The target is a DUF1292 domain-containing protein from a Halanaerobiaceae bacterium.

Target sequence: MANEGTFWIDEEEGLLIIRDMDGVEDQFVIEDELFIDDNRYLILIPEESIDDAEAEAFVLKIINDQDEEVLTVIDDEEEFQMVKENYESLP

Starting nanobody, numbered sequentially along the chain: QVQLVESGGGLVQAGGSLRLSCAASGSSYPFDLMGWYRQAPGKQREVVATSTSDRNTNYADSVKGRFTISRDNDKNTVDLQMNNLKPEDTADYYCRATLWATPTTFRIYWGQGTQVTVSS

This is the structural model for those sequences.
């Protein structure tokens, strides 16, 4: 999946909004935020599933590319293990 | 199909103790993280305590030294021993479990909750 569309954060509502190339917006609750070695990670739950007894959560990485924030995925096993350990140690 | 069932809630006097238990069914493997959350009326749900499958534990500051989380990976249970209870510990207590599916996704499961009331 190529990087398609834009995102922004509504800090007052605690939401991340992703707008795809067709203008369709999806909203995610930011369940948590991690800062590890100058990298920023978001734990996201689709807003429509936040009250469900079972939900799927997504981890995305925010990087700064030439003064622009870009969402990307974690594709390195060592990085994944570091994120997992940090997330699981949060109170 | 995963199900989490809490038990052990009830009415207790301040200074007293309760032990909450959560039994998980429908998973053949230990969850990556299990824990207890609570929600008082009109307030946001907050974390109380968590435990990884290798029993690394974390606690909210408000309960450190009073609450102890423990888990049994063979029985797929997680317990919360609550000592020196205070009226501000009054809340619905929820069991939560997570299981990583891929490096970037995990499943979150919630129980239905058990009520704890601490009277002064």
């Amino acid at each position: 999946m190529a990087n398609e569309g834009t995102f922004w954060i509504d800090e007052e509502e605690g939401l991340l909004i992703i707008r795809d190339m067709d203008g369709v917006e999806d909203q995610f609750v930011i369940e948590d935020e991690l800062f590890i070695d100058d990298n920023r990670y978001l734990i996201l739950i689709p807003e429509e599933s936040i009250d469900d007894a079972e939900a799927e959560a997504f981890v995305l990485k925010i990087i700064n590319d030439q003064d622009e924030e870009v969402l990307t995925v974690i594709d390195d096993e060592e990085e994944f293990q570091m994120v997992k350990e940090n997330y699981e140690s949060l109170p | 199909q995963v199900q989490l069932v809490e038990s052990g809630g009830g009415l207790v006097q301040a200074g007293g103790s309760l032990r909450l238990s959560c039994a998980a069914s429908g998973s053949s493997y230990p969850f990556d993280l299990m824990g207890w959350y609570r929600q008082a009326p009109g307030k946001q749900r907050e974390v109380v305590a968590t435990s990884t499958s290798d029993r690394n534990t974390n606690y909210a500051d408000s309960v450190k030294g009073r609450f102890t989380i423990s888990r049994d990976n063979d029985k797929n249970t997680v317990d919360l021993q609550m000592n020196n209870l205070k009226p501000e510990d009054t809340a619905d207590y929820y069991c939560r479990a997570t299981l990583w599916a891929t490096p970037t996704t995990f499943r979150i499961y919630w129980g239905q909750g058990t009520q704890v009331t601490v009277s002064s």

All structures and outcomes here are computed predictions, and none has been checked by experiment.

## Candidate 1: Leu33Tyr

Leu33Tyr gives a large loss in predicted affinity. Leu33, in the binder's CDR1, rests against target Glu88, and with tyrosine there the model finds no reliable binding pose. The larger ring may not fit, though there are no new contacts to check that against.

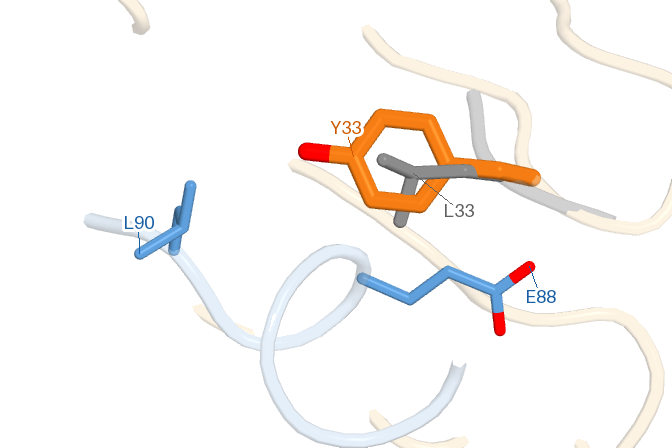
Leu33Tyr near target Glu88 and Leu90, with the old side chain in gray, the new one in orange and target residues in blue. In every panel, a dashed line is a polar contact in that particular model; a bond that most other predictions lack is treated as absent in the text.

## Candidate 2: Asp32Met

The swap is Asp32Met, and the predicted verdict is strongly destabilizing for binding. Asp32 in CDR1 forms a salt bridge with target Lys84, while sitting near the like charge of target Glu88. Methionine removes both interactions, and the complex becomes uncertain, suggesting that the bridge outweighs the repulsion.

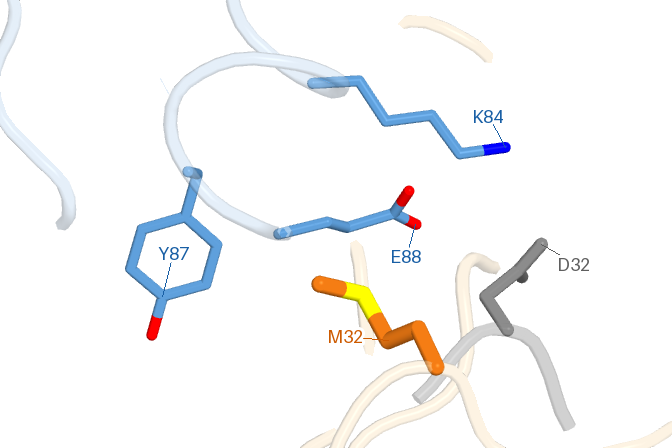
Asp32Met with target Lys84, Tyr87 and Glu88.

## Candidate 3: Asn58Glu + Ile108Leu

As for Asn58Glu + Ile108Leu, the nanobody is predicted to bind worse than the current lead, still the starting design. In CDR2, position 58 shifts its hydrogen bond from the backbone of target Ser89 to that of Leu90. In CDR3, Leu108 keeps the contacts with target Ile45 and Ala55 but loses Ala57. Packing changes elsewhere too, and neither swap can be blamed alone.

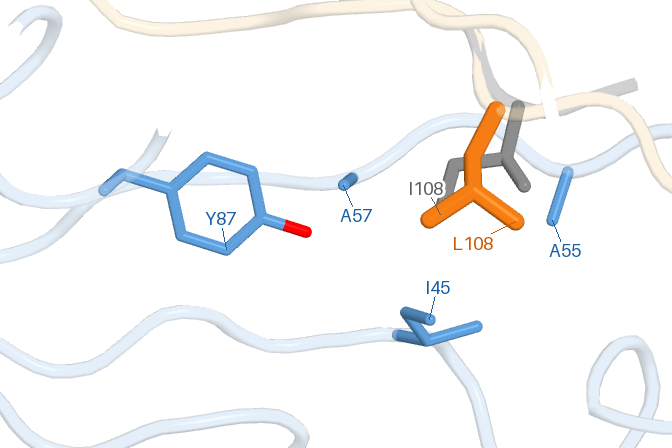
Ile108Leu with target Ile45, Ala55, Ala57 and Tyr87.

## Candidate 4: Asp32Arg

Here's the deal with Asp32Arg: it is expected to bind far worse. The salt bridge partner of target Lys84 becomes a positive charge, and no convincing pose emerges. Arginine could in principle pair with target Glu88, but both swaps at this position point to Lys84 needing an acidic partner.

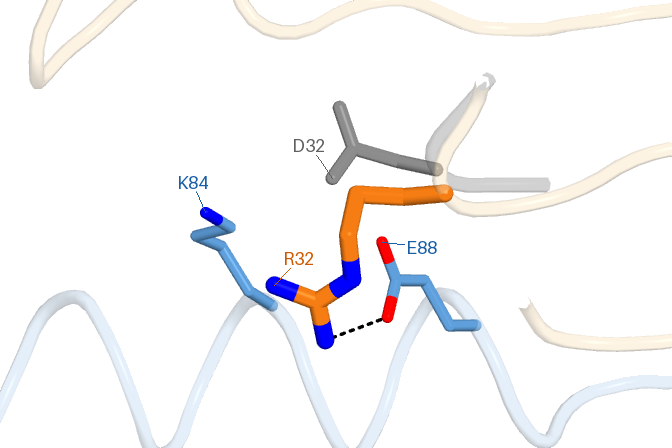
Asp32Arg with target Lys84 and Glu88.

## Candidate 5: Pro103Gly

The predicted change in binding for Pro103Gly is a decrease. Pro103 in CDR3 lies against Phe80 on a target helix, whereas glycine only grazes it. Losing that nonpolar contact is a likely cause.

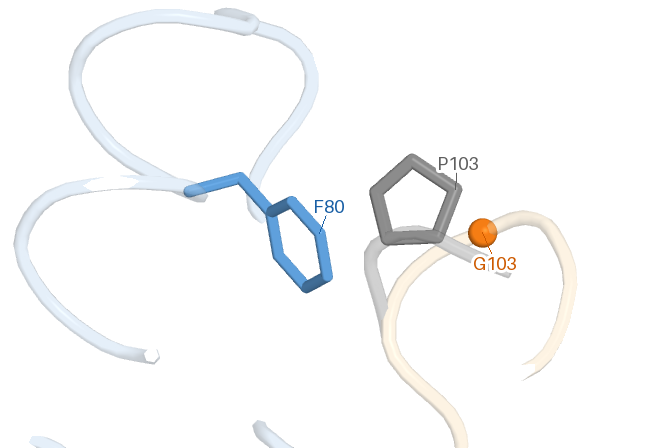
Pro103Gly beside target Phe80.

## Candidate 6: Arg96Ser

Computationally, the nanobody carrying Arg96Ser binds much less favorably than the current lead. Arg96 in CDR3 makes a salt bridge to target Glu31 and a hydrogen bond to target Tyr87. Serine is presumably too short to reach either, and the model cannot settle on a complex.

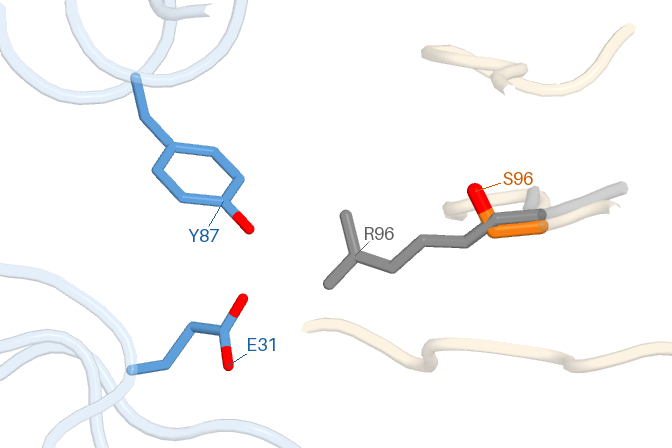
Arg96Ser with target Glu31 and Tyr87.

## Candidate 7: Pro103Asp + Ile108Ala

Pro103Asp + Ile108Ala brings a steep loss in predicted affinity. Aspartate puts a charge where proline met target Phe80, and alanine trims the side chain that covered target Ile45 and Ala57. Either could weaken nonpolar packing, but the swaps come together and leave no dependable pose to inspect.

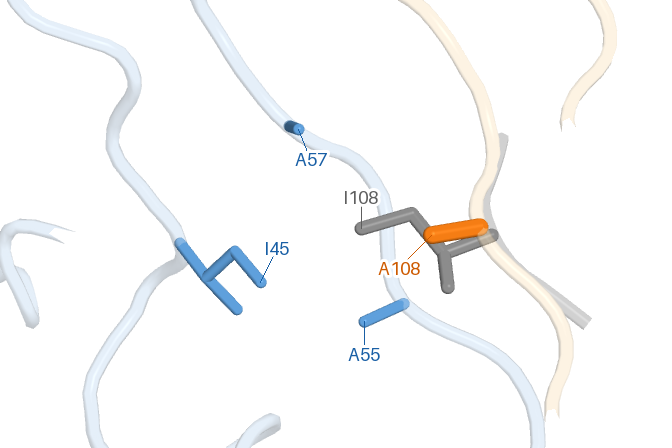
Ile108Ala with target Ile45, Ala55 and Ala57.

## Candidate 8: Trp100Ser

For Trp100Ser, the computed verdict is severely destabilizing for binding. Trp100 in CDR3 nestles against target Val59, Phe80 and Lys84 and hydrogen-bonds to Glu88. With serine, the nanobody's placement is uncertain, probably because so small a residue leaves that space empty.

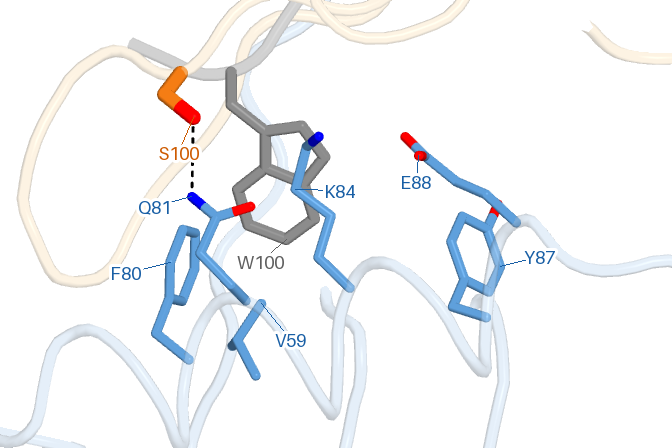
Trp100Ser with target Val59, Phe80, Lys84, Glu88 and their neighbors.

## Candidate 9: Thr102Ile

With Thr102Ile, the nanobody ends up binding far worse in the model. Thr102 in CDR3 only brushes target Phe80, yet isoleucine leaves no trustworthy pose. The contacts don't explain this, though an effect on loop shape is possible.

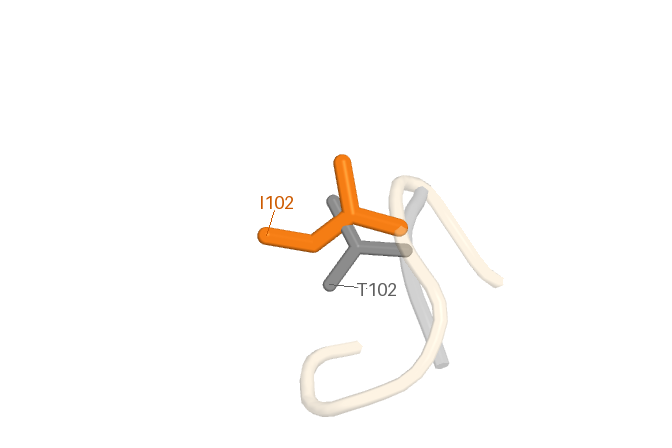
Thr102Ile, with no target residue close enough to be drawn.

## Candidate 10: Thr52Tyr

The story with Thr52Tyr is much weaker predicted binding. Thr52 in CDR2 sits against target Glu88, and the tyrosine version yields no well-defined complex. There may be too little room beside the target helix for an aromatic ring.

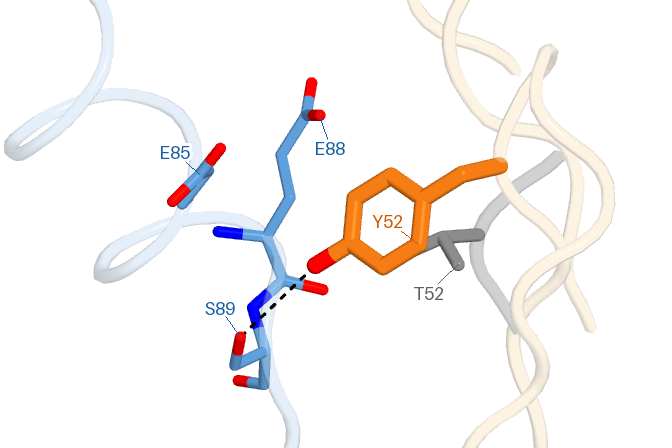
Thr52Tyr with target Glu85, Glu88 and Ser89.

## Candidate 11: Thr105Ser

The predicted change in binding for Thr105Ser is an increase. Thr105 in CDR3 lies against target Glu56 and Phe58. Serine keeps both contacts and adds a hydrogen bond to Glu56, perhaps because its hydroxyl turns more freely without the neighboring methyl. Binder Thr52 loses its packing against target Glu88 along the way. This candidate becomes the current lead.

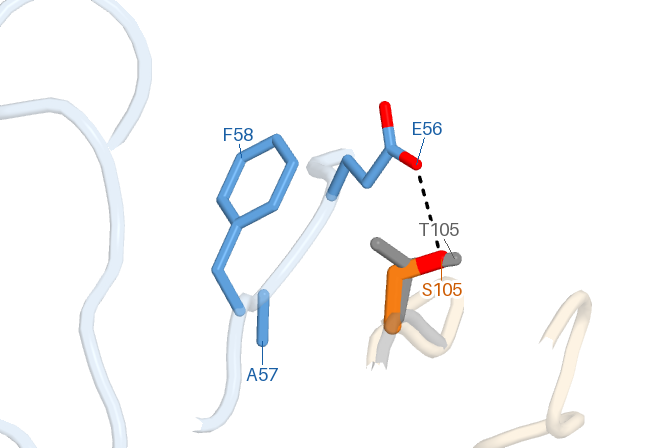
Thr105Ser with target Glu56, Ala57 and Phe58.

## Candidate 12: Trp100Leu + Arg107Met

In the model, Trp100Leu + Arg107Met compares very unfavorably with the current lead. Leu100 still touches target Phe80 and Lys84 but loses Val59 and the hydrogen bond to Glu88. Met107, also in CDR3, gives up salt bridges to target Glu54 and Glu56 and rests on Ala55 and Glu56. Binder Pro103 and Thr104 also lose their hold on target Phe80 and Ile74, respectively. Given Trp100Ser, the missing tryptophan is a plausible cause, although this pair doesn't isolate it.

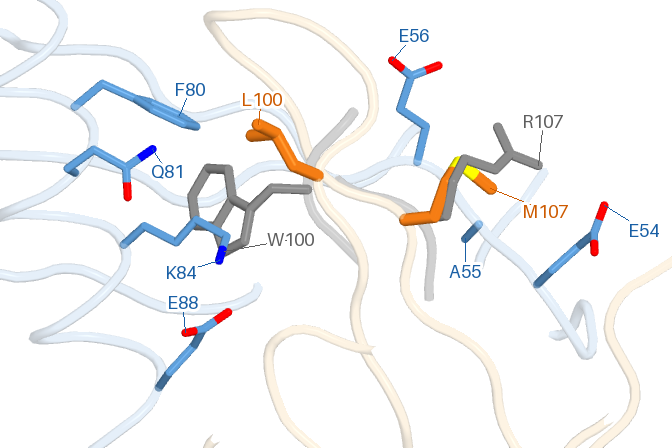
Trp100Leu + Arg107Met with target residues including Glu54, Glu56, Phe80, Lys84 and Glu88.

## Candidate 13: Phe106Gln + Arg107Met

Phe106Gln + Arg107Met gives a loss in predicted affinity. Phe106 in CDR3 covers a hydrophobic patch of target Ile43, Ala57, Val59 and Tyr87. Glutamine keeps the backbone hydrogen bond to Ala57 and adds a hydrogen bond to Tyr87, but packs only against that tyrosine. Met107 again forfeits the salt bridges. Poorer coverage of the patch is a reasonable explanation, though either swap could contribute.

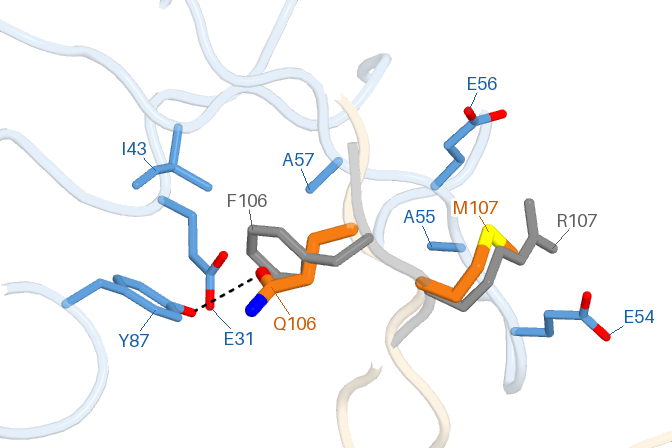
Phe106Gln + Arg107Met with target residues including Ile43, Glu54, Glu56, Ala57 and Tyr87.

## Candidate 14: Asn58Arg

The swap is Asn58Arg, and the modelled verdict is destabilizing for binding. Like asparagine, arginine touches target Ser89 and hydrogen-bonds to its backbone, so the contacts offer no reason for the drop.

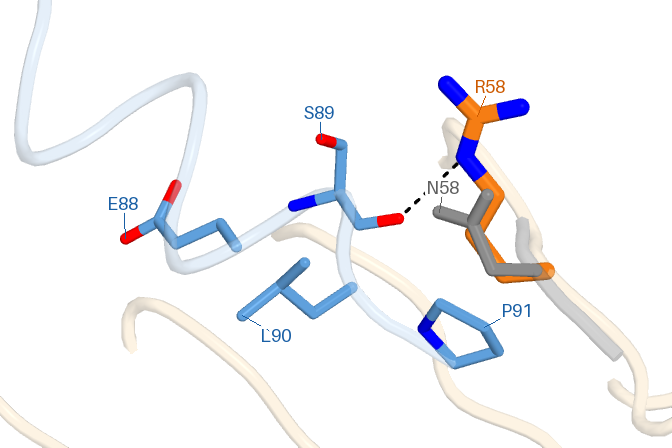
Asn58Arg with target Glu88, Ser89, Leu90 and Pro91.

## Candidate 15: Pro103Phe

As for Pro103Phe, the nanobody is predicted to bind better. Proline reaches only target Phe80, while phenylalanine also spreads over Ile74, Asp75, Asp76 and Glu77, where a target loop runs into the helix. Binder Asp32 also gains packing against target Lys84. Together with the glycine result, this suggests that surface coverage matters more at 103 than proline's rigidity. The swap joins Thr105Ser in the current lead.

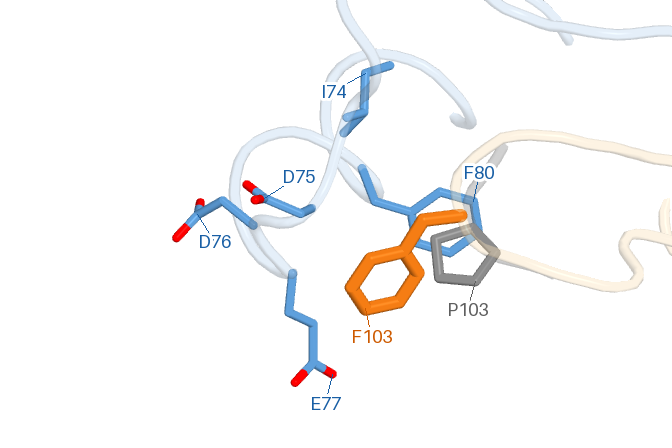
Pro103Phe with target Ile74, Asp75, Asp76, Glu77 and Phe80.

## Candidate 16: Thr104Ser + Arg107Leu

Here's the deal with Thr104Ser + Arg107Leu: it is expected to bind better. Ser104 in CDR3 keeps the backbone pairing with target Val59 and the contact with Val73. It stops packing against target Ile74 but adds hydrogen bonds to the backbones of Val59 and Ile74.

Leu107 loses both salt bridges and touches only target Glu56, and the extra packing of binder Asp32 disappears. The new hydrogen bonds may outweigh those losses, but neither swap can claim the gain alone. Both are carried into the current lead.

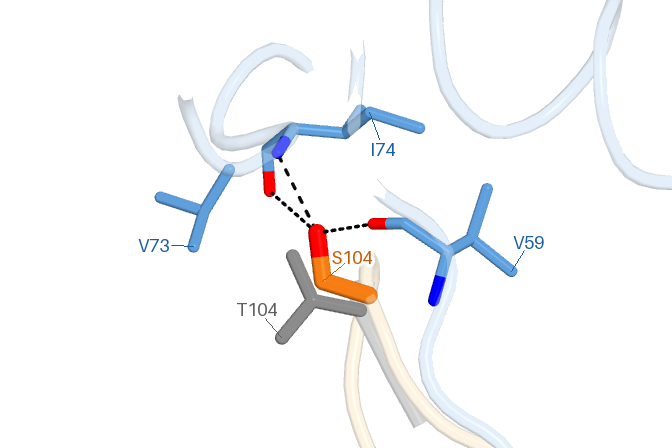
Thr104Ser with target Val59, Val73 and Ile74.

## Candidate 17: Thr52Ser

The predicted change in binding for Thr52Ser is essentially none. In the current lead, Thr52 only skims target Glu88, and serine does the same. Binder Asn58 picks up a contact with target Pro91 to no evident benefit. Position 52 seems to tolerate a small side chain, but the swap is not kept.

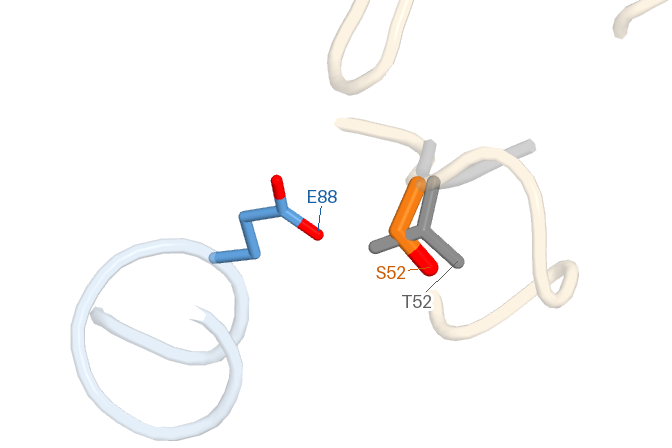
Thr52Ser beside target Glu88.

## What this target wants

The best design overall carries Pro103Phe + Thr104Ser + Thr105Ser + Arg107Leu. It is predicted to bind far better than the starting nanobody, with a confidently modelled interface.

Final sequence: QVQLVESGGGLVQAGGSLRLSCAASGSSYPFDLMGWYRQAPGKQREVVATSTSDRNTNYADSVKGRFTISRDNDKNTVDLQMNNLKPEDTADYYCRATLWATFSSFLIYWGQGTQVTVSS

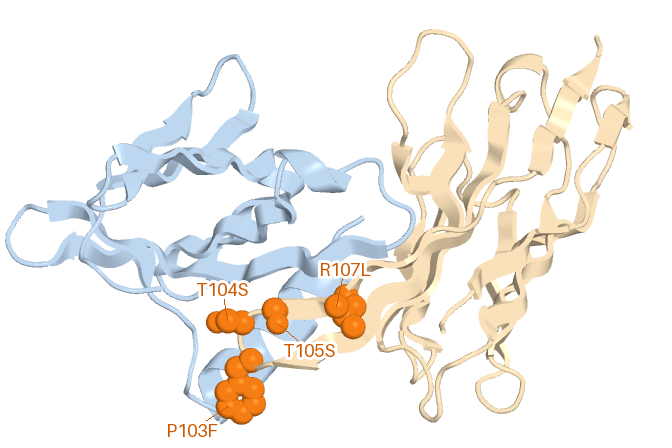
The final complex, with the target in pale blue, the binder in pale orange and side chains that differ from the start as orange spheres.

The predictions favor an interface carried mainly by CDR3, with binder positions 104, 106 and 108 pairing backbone to backbone with target Val59, Ala57 and Ala55. Large hydrophobic side chains surround that pairing: Trp100 against target Val59 and the helix, Phe103 at the start of that helix, Phe106 on the patch around target Ile43, and Ile108 over target Ile45 and Ala57. Serine suits 105, where it adds a hydrogen bond. Ser104 and Leu107 are favored as a pair, so the salt bridges at 107 appear dispensable.

The charges to keep are binder Asp32 and Arg96, facing target Lys84 and Glu31. The predictions disfavor tyrosine at binder positions 33 or 52, isoleucine at 102 and arginine at 58. They also argue against shrinking the hydrophobic CDR3 side chains or making them polar, though the evidence at 106 and 108 comes only from paired swaps.